The target was CheY from Gammaproteobacteria, a response regulator of the chemotaxis family of two-component signalling systems.

Target sequence: MKNALIIDDNAVIREVLRQILMTMDFTRIIDAPNGRLGLQHAIYDQVDVVFLDLELPDIHGISLLSQLKEACTAPVVVITSHSTRENLQQAIQAGAAGFITKPFFGQKIADVLQKLRKRTTNVA

Starting design, an 89-residue minibinder: SSAEEYEEAADELLNFLMEYIDADPYKVYRIMKKFDRIVEAAENGEATEEQLNAIESVAEIVEEKEADPSISAEDSIRAIIDIIDEALN

This is the structural model for those sequences.
Amino acid sequence: MKNALIIDDNAVIREVLRQILMTMDFTRIIDAPNGRLGLQHAIYDQVDVVFLDLELPDIHGISLLSQLKEACTAPVVVITSHSTRENLQQAIQAGAAGFITKPFFGQKIADVLQKLRKRTTNVA
Amino acid sequence: SSAEEYEEAADELLNFLMEYIDADPYKVYRIMKKFDRIVEAAENGEATEEQLNAIESVAEIVEEKEADPSISAEDSIRAIIDIIDEALN
């Protein structure tokens, strides 16, 4: 995994996650401050993993998760401050590969990525 | 109200499980699905005494682990699962 897409309208969160990912051998990190731009990048760029906030200004986050799964083959990890029981159920049903509550730490991101990398290795 | 207290217990359990279960949302979902059945029964006035006790016991385990870092998260989660399964049996 070398290319990450971050979809979150909070620039501070995007920068924190960018810094974490750069310590983990990611070489290209694409920022999207809203769902429409996020979906555009998922269609037109090479993306190995998507980090998605459910609270976006333009698109319902669970609806965007479904659209991302149709637009690309990259696993989608949800990162949100809205970890409700309903959001967890909906994210799982829409095919989320991970679900992380804000605030998050580098180790939590690393654990999720390690688990995703094992799945890719075993499926190949 | 009692309904608010039951919902708070479920929200606290969710937050606890998300912190300690190894980035596995499907495991958290399965545990929460079972606990939510007990909470719904309590909110509807249909819970058994064992089910009401399970809500209280689960909340107590979460509080004890959060207050004492030396308590094993794995042991706490195992106890929670066992309590929920017993209450639904």
């Amino acid at each position: 995994m070398k290319n990450a897409l971050i979809i979150d309208d909070n620039a501070v969160i995007r920068e924190v996650l960018r810094q974490i990912l750069m310590t983990m051998d990611f070489t290209r990190i694409i920022d999207a401050p809203n769902g429409r731009l996020g979906l555009q990048h998922a269609i037109y760029d090479q993306v190995d993993v998507v980090f998605l906030d459910l609270e976006l200004p333009d698109i319902h986050g669970i609806s965007l998760l479904s659209q991302l799964k149709e637009a690309c083959t990259a696993p989608v990890v949800v990162i949100t401050s809205h970890s409700t029981r309903e959001n967890l159920q909906q994210a799982i049903q829409a095919g989320a590969a991970g679900f992380i509550t804000k605030p998050f730490f580098g180790q939590k991101i690393a654990d999720v990525l390690q688990k995703l990398r094992k799945r890719t290795t075993n499926v190949a | 109200s009692s309904a608010e207290e039951y919902e708070e217990a479920a929200d606290e359990l969710l937050n606890f499980l998300m912190e300690y279960i190894d980035a596995d949302p499907y495991k958290v979902y399965r545990i929460m699905k079972k606990f939510d059945r007990i909470v719904e029964a309590a909110e509807n006035g249909e819970a058994t005494e064992e089910q009401l006790n399970a809500i209280e016991s689960v909340a107590e385990i979460v509080e004890e682990k959060e207050a004492d870092p030396s308590i094993s998260a794995e042991d706490s989660i195992r106890a929670i699962i066992d309590i929920i399964d017993e209450a639904l049996n």

The site on the target combined a hydrophobic patch (Leu88 and Ile92 on a helix, Gly98 and Phe99 on a strand) with basic residues, including Arg85, Lys108 and Lys115. The starting binder met it with helix 1, helix 2 and the loop between them. Binding effects described here come from predictions on computed structures, and none was measured.

Each mutant was built on, and compared with, the best design at that point, called the baseline. Residues cited up to number 36 are the binder's, and those from 82 upward are the target's.

## Mutant 1: positions 10 and 36

Ala10→Glu/Asp36→Tyr was predicted to destabilize the complex. In the baseline, Ala10 lay against target Arg85, and Asp36 formed a salt bridge with the same arginine. The mutant could not be placed reliably, so its contacts were unknown. Losing the charge pair while crowding two larger side chains around Arg85 was a plausible cause. The starting design remained the baseline.

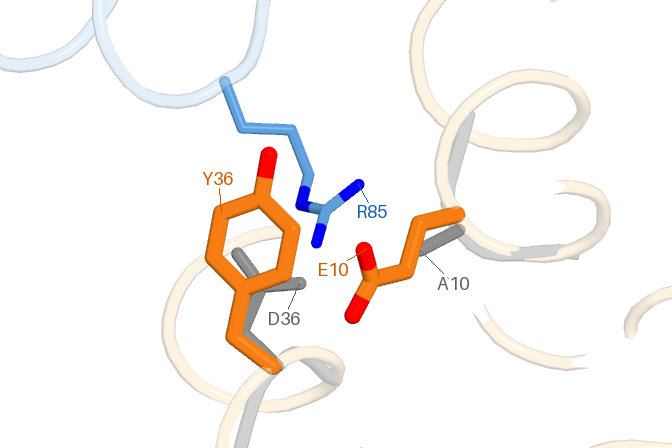
Ala10→Glu/Asp36→Tyr laid onto the earlier design's pose near target Arg85, with old side chains in gray, new ones in orange and target residues in blue. Each close-up shows one of several predicted models, with close polar atoms joined by dashes; only those that persist from model to model count as bonds in the text.

## Mutant 2: positions 25 and 26

With Pro25→Ile/Tyr26→Phe, predicted affinity increased, and both edits entered the baseline. Ile25 kept the proline's contacts with target Ile92, Gly98 and Phe99 and also reached Leu88, which binder Val28 no longer touched. Phe26 stayed on Ile92 and added a contact with target Arg119. Fuller nonpolar coverage of the patch probably helped, although the two contributions could not be separated.

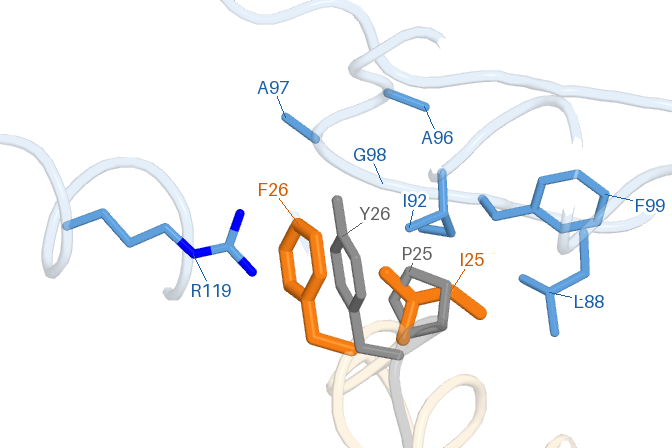
Pro25→Ile/Tyr26→Phe with target Leu88, Ile92, Gly98, Phe99 and Arg119.

## Mutant 3: positions 21 and 32

Ile21→Gly/Met32→Ile was predicted to stabilize the complex greatly and became the baseline. Local contacts did not explain this: position 21 had no steady target partner before or after, and Ile32 rested on target Arg85 as methionine had. Elsewhere, binder Met18 reached target Ile100, while Asp22 and Asp24 gained salt bridges to Lys115 and Arg119, respectively. Glycine permits backbone angles that isoleucine cannot readily adopt and may have let the loop settle, but neither edit was tested alone.

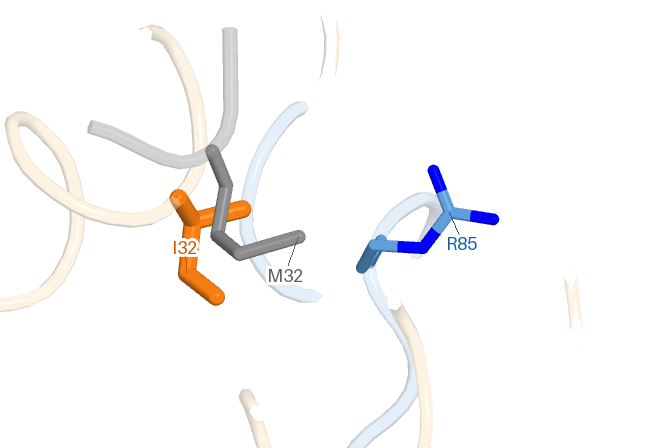
Met32→Ile beside target Arg85.

## Mutant 4: position 29

Tyr29→Asn decreased predicted affinity and was not kept. The tyrosine had spanned target Leu88, Gln89 and Ile92, whereas asparagine reached only Leu88 and Ile92. Binder Ile25 also traded its contact with Leu88 for one with Ala97, and Met18 lost Ile100. A short polar amide seemed a poor substitute for a broad ring on this face of the target helix.

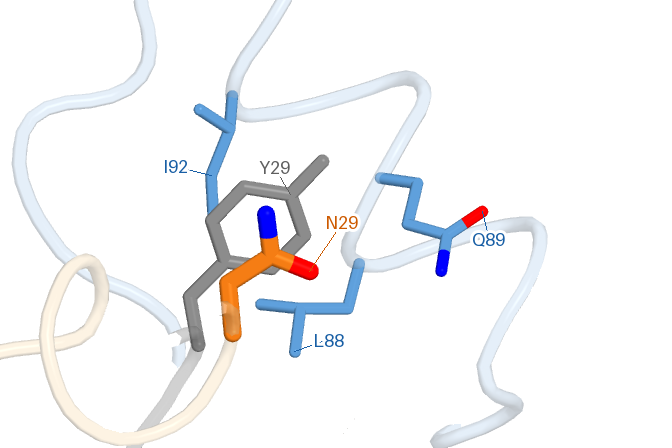
Tyr29→Asn with target Leu88, Gln89 and Ile92.

## Mutant 5: positions 14 and 15

For Leu14→Asp/Asn15→Asp, predicted affinity decreased sharply, and the baseline stood. Leu14 had nestled against target Ser83, Thr84 and Arg85, and Asn15 had hydrogen-bonded to Ser83. No dependable binding geometry emerged for the mutant. Carboxylates are costly to strip of water, so placing two at a close-fitting spot may have outweighed any attraction to Arg85.

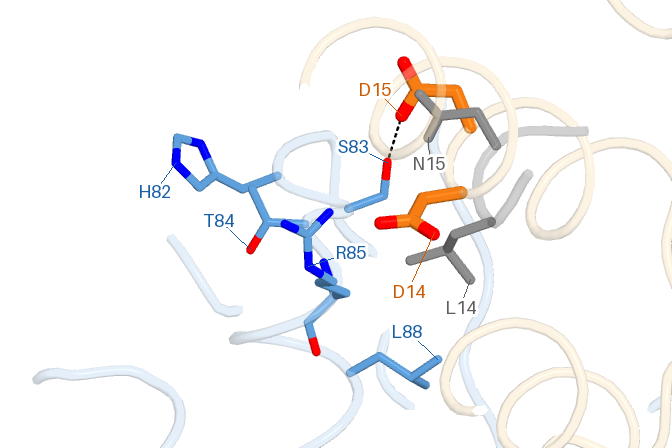
Leu14→Asp/Asn15→Asp near target Ser83, Thr84 and Arg85.

## Mutant 6: positions 14 and 24

Leu14→His/Asp24→Ser left predicted affinity about the same and was not adopted. His14 retained the leucine's partners, added target Leu88, and hydrogen-bonded to both the backbone and side chain of Ser83. Ser24 gave up the salt bridge to target Arg119 and only grazed Lys115. Packing of binder Met18 on Ile100 and of Asp36 on Arg85 also disappeared. Gains at one position may have offset losses at the other, or both edits may have mattered little.

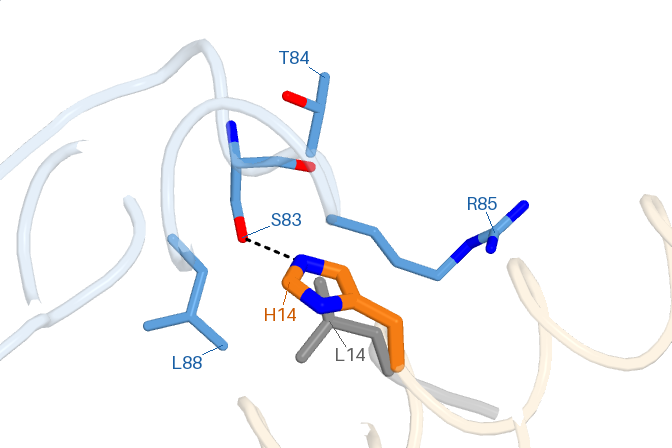
Leu14→His with target Ser83, Thr84, Arg85 and Leu88.

## Mutant 7: positions 29 and 32

Tyr29→Phe/Ile32→Met was predicted to destabilize the complex strongly and was discarded. Both positions kept their partners, target Leu88, Gln89 and Ile92 for the ring and Arg85 for residue 32, so these contacts offered no explanation. Farther away, binder Met18 lost Ile100 and Asp24 came off Lys115. Because this mutant reversed one edit of mutant 3, it hinted that Ile32 mattered, but the missing tyrosine hydroxyl could also have been responsible.

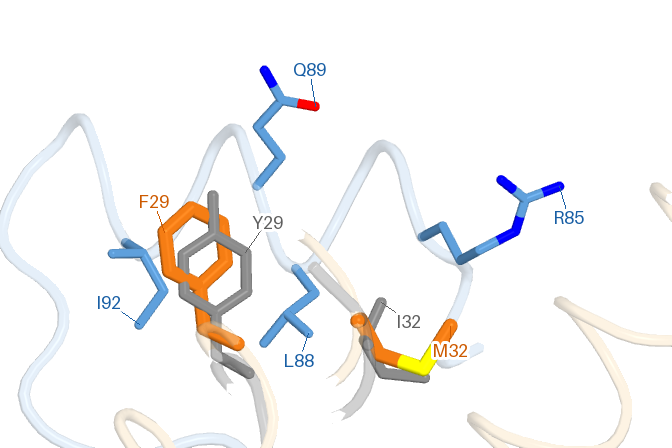
Tyr29→Phe/Ile32→Met with target Arg85, Leu88, Gln89 and Ile92.

## Mutant 8: positions 22 and 36

Asp22→Leu/Asp36→Ser brought a large decrease in predicted affinity, so both aspartates stayed. Leu22 could not replace the salt bridge to target Lys115 and merely brushed Lys108. Ser36 offered target Arg85 a hydrogen bond in place of packing and a salt bridge. The likely cost was the removal of complementary charge from two basic parts of the site at once.

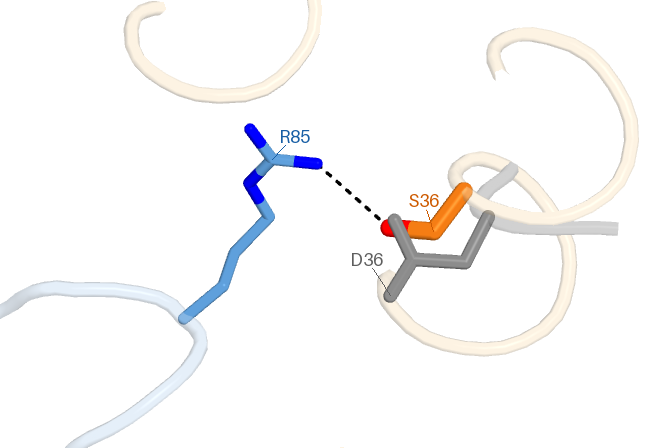
Asp36→Ser beside target Arg85.

## Mutant 9: positions 22 and 26

After Asp22→Gln/Phe26→Gln, predicted affinity decreased, leaving the baseline unchanged. Gln22 exchanged the salt bridge to target Lys115 for contacts with Phe99 and Ile100 and hydrogen bonds to Thr101. Gln26 hardly reached Ile92 and Ala96, where phenylalanine had covered Ile92, Ala97 and Arg119. Binder Asp24 switched from Arg119 to Lys115. The new hydrogen bonds apparently did not repay the lost aromatic packing and charge pairing.

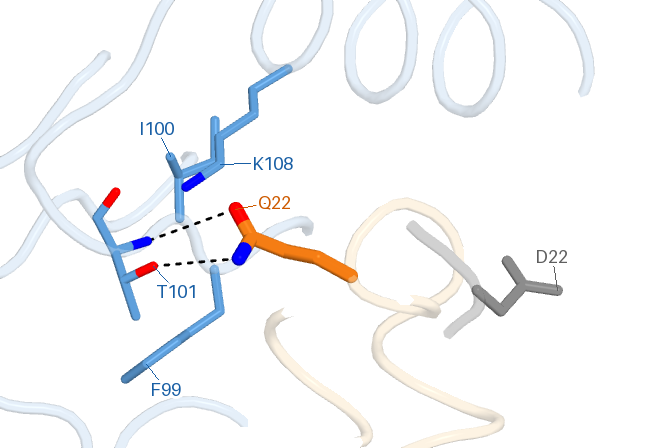
Asp22→Gln with target Phe99, Ile100, Thr101 and Lys108, the old binder laid onto the new pose.

## Mutant 10: positions 15 and 29

Asn15→Asp/Tyr29→Thr was predicted to destabilize the complex and was set aside. Asp15 lost the hydrogen bond to target Ser83, keeping only a marginal contact. Thr29 skimmed Leu88 and Ile92 and no longer met Gln89. As with asparagine in mutant 4, a small residue at 29 probably left the target helix poorly covered, though here the other edit may have shared the cost.

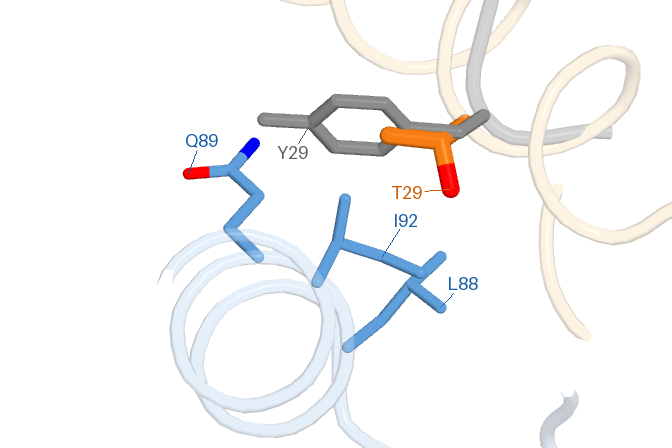
Tyr29→Thr with target Leu88, Gln89 and Ile92.

## Mutant 11: positions 18 and 22

Met18→Tyr/Asp22→Glu greatly decreased predicted affinity, and neither edit was retained. Tyr18 stayed on target Phe99, replaced the Ile100 contact with Ser83 and Thr101, and made a backbone hydrogen bond to Lys108. Glu22 lost the salt bridge to Lys115 and found no lasting partner, despite carrying the same charge as aspartate. The ring may have shifted the binder, or the longer acid may have fitted the loop poorly.

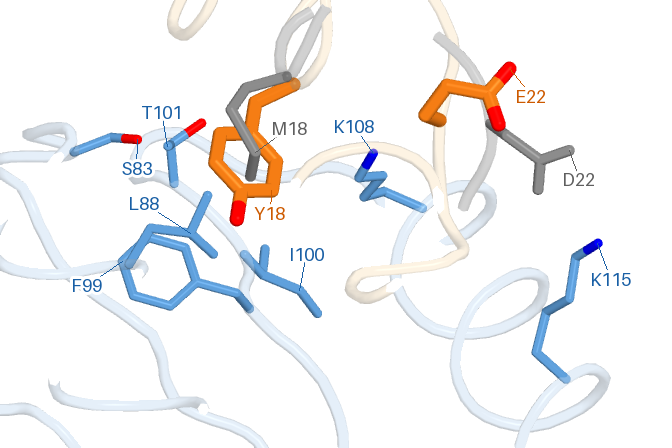
Met18→Tyr/Asp22→Glu with target Ser83, Phe99, Ile100, Thr101, Lys108 and Lys115.

## Mutant 12: positions 29 and 36

Tyr29→Arg/Asp36→Tyr was predicted to destabilize the complex severely, and the baseline held. The edits removed the ring lying across target Leu88, Gln89 and Ile92, along with an acid paired with Arg85. The mutant's placement was too uncertain to assign new contacts. Making the binder more positive opposite a basic site probably compounded those losses.

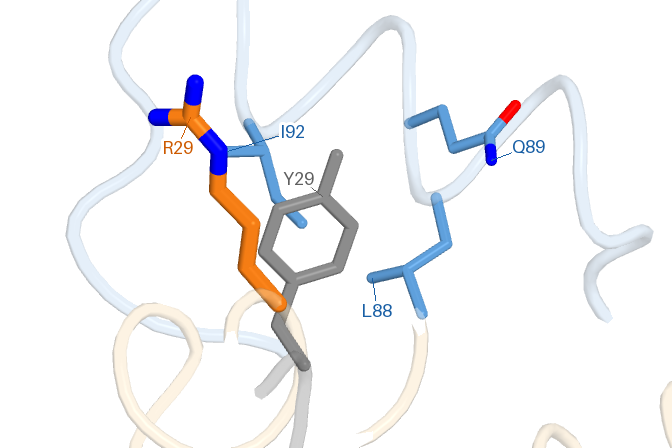
Tyr29→Arg near target Leu88, Gln89 and Ile92.

## Mutant 13: position 36

Asp36→Glu increased predicted affinity and was carried into the baseline. Glutamate preserved both the packing and the salt bridge with target Arg85, and binder Lys33 gained a hydrogen bond to target Gln89. The extra methylene may have allowed a more relaxed charge pair and a better seating of helix 2. Since this edit came alone, the gain could be assigned to it.

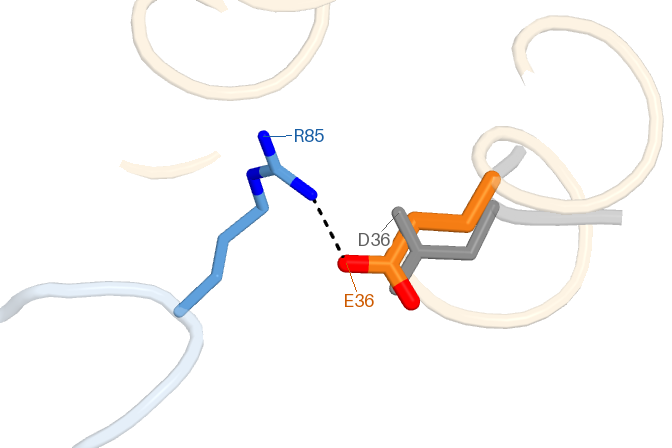
Asp36→Glu beside target Arg85.

## Mutant 14: position 14

With Leu14→Gln, predicted affinity was essentially unchanged, so leucine stayed. Leucine had leaned on target Thr84 and Arg85, whereas glutamine hydrogen-bonded to the backbone of Ser83 and Thr84 and lay against Arg85 and Leu88. Arg85 meanwhile lost its contact with binder Ile32 and a hydrogen bond to the backbone of Glu7. Together with mutant 6, this suggested that position 14 tolerated a neutral polar side chain that found hydrogen-bond partners.

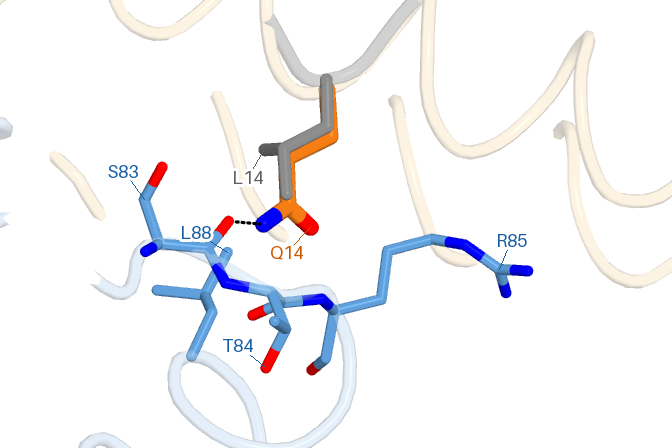
Leu14→Gln with target Ser83, Thr84, Arg85 and Leu88.

## Mutant 15: positions 24 and 26

Asp24→Asn/Phe26→Met was predicted to destabilize the complex substantially and was dropped. Neutral Asn24 lost the salt bridge to target Arg119 and scarcely met Lys115. Met26 held on to Ile92 but not Arg119, and the bridge from binder Asp22 to Lys115 also broke. The loop and the start of helix 2 seemed to have released this basic pair together.

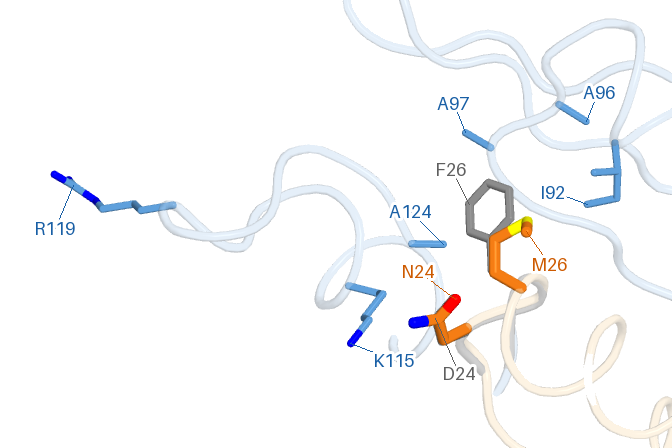
Asp24→Asn/Phe26→Met with target Ile92, Lys115 and Arg119.

## Mutant 16: position 25

Ile25→Tyr caused a steep decrease in predicted affinity, and isoleucine was kept. The contacts alone did not explain it: tyrosine retained target Leu88, Ile92, Gly98 and Phe99, added Ala96 and Ala97, and hydrogen-bonded to the Ala96 backbone. The bulky ring may have fitted under strain, or its hydroxyl may have been costly to bury. Touching more of the target did not ensure a better design.

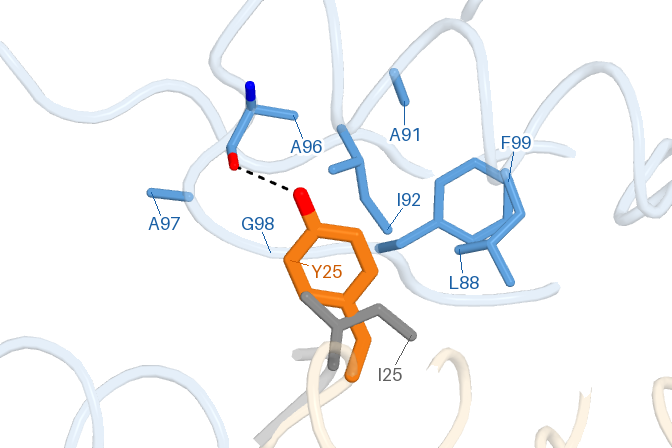
Ile25→Tyr with target Leu88, Ile92, Ala96, Ala97, Gly98 and Phe99.

## Mutant 17: positions 25 and 26

For Ile25→Val/Phe26→Glu, the prediction was a strongly destabilized complex, and the baseline remained. Valine, one carbon smaller, no longer reached target Leu88. Glu26 made only glancing contact with Ile92 and Arg119 and formed no salt bridge. Binder Met18 also lost Ile100. Thinner coverage of the hydrophobic patch was the likely problem, and an acid near Arg119 did not compensate.

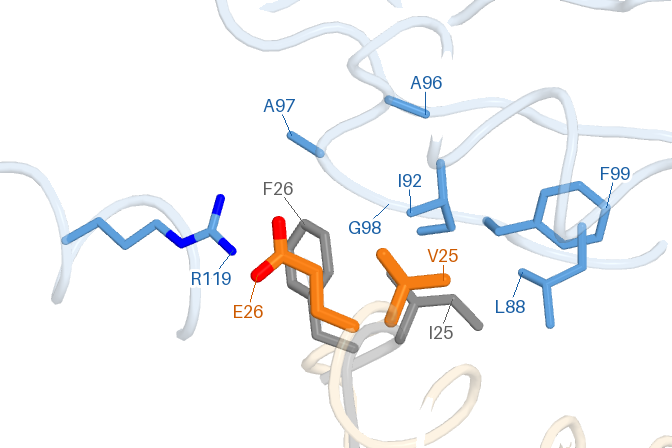
Ile25→Val/Phe26→Glu with target Leu88, Ile92, Phe99 and Arg119.

## Mutant 18: positions 18 and 25

Met18→Tyr/Ile25→Met decreased predicted affinity by a wide margin and was not kept. Tyr18 again left target Ile100, touching Ser83, Leu88, Phe99 and Thr101, with a backbone hydrogen bond to Lys108. Met25 kept the isoleucine's partners and added Ala96. However, binder Asp24 and Phe26 both lost Arg119, suggesting that the reshaped center of the interface displaced its edge.

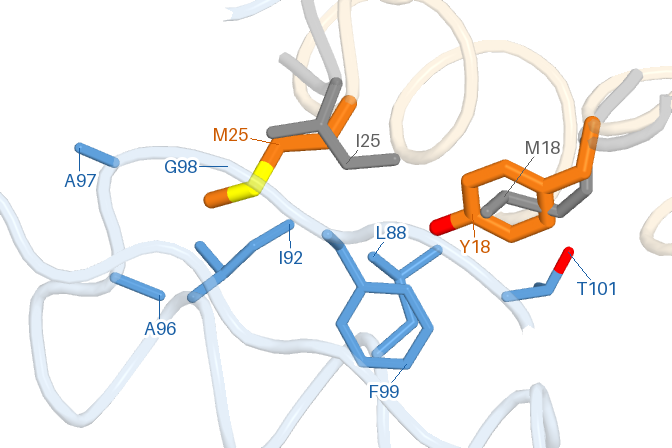
Met18→Tyr/Ile25→Met with target Leu88, Ile92, Ala96, Phe99 and Thr101.

## The best design

Mutant 13 was the best overall, with a confidently modelled interface and much higher predicted affinity than the start. It carried Ile21→Gly/Pro25→Ile/Tyr26→Phe/Met32→Ile/Asp36→Glu.

Final sequence: SSAEEYEEAADELLNFLMEYGDADIFKVYRIIKKFERIVEAAENGEATEEQLNAIESVAEIVEEKEADPSISAEDSIRAIIDIIDEALN

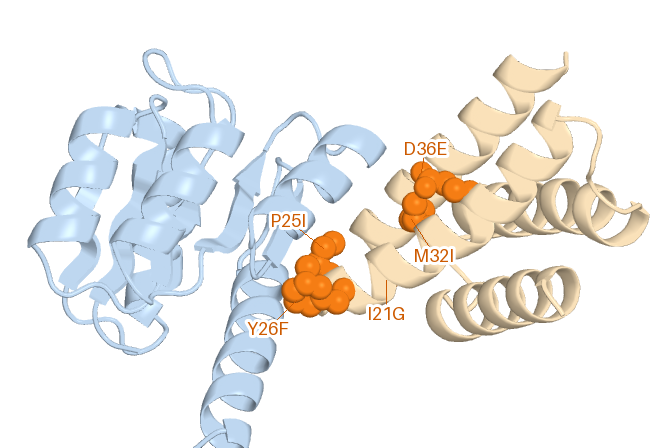
The whole final complex, with the target in pale blue, the binder in pale orange and side chains that differ from the start as orange spheres.

## What the predictions favored

On the target's hydrophobic patch, the predictions favored a close fit: isoleucine at binder position 25, phenylalanine at 26, tyrosine at 29 and methionine at 18. Tyrosine at 25 and asparagine at 29 each lowered predicted affinity alone. The evidence against tyrosine at 18 and nonaromatic residues at 26 came only from paired edits.

Around target Arg85, the preferred binder supplied acids at 7, 11 and 36, with glutamate better than aspartate at 36, and packing from Ala10, Leu14 and Ile32. Position 14 also accepted glutamine without predicted gain. Facing target Lys115 and Arg119, the favored loop had aspartates at 22 and 24. Gly21 and Ile32 gave a large predicted gain together and were best treated as a pair.

The changes to avoid were shrinking the side chains over the patch, adding rings at 18 or 25, and removing the acids at 22 or 36. Added negative charge was no general remedy, since every mutant that placed a new acid at 10, 14, 15 or 26 had lower predicted affinity.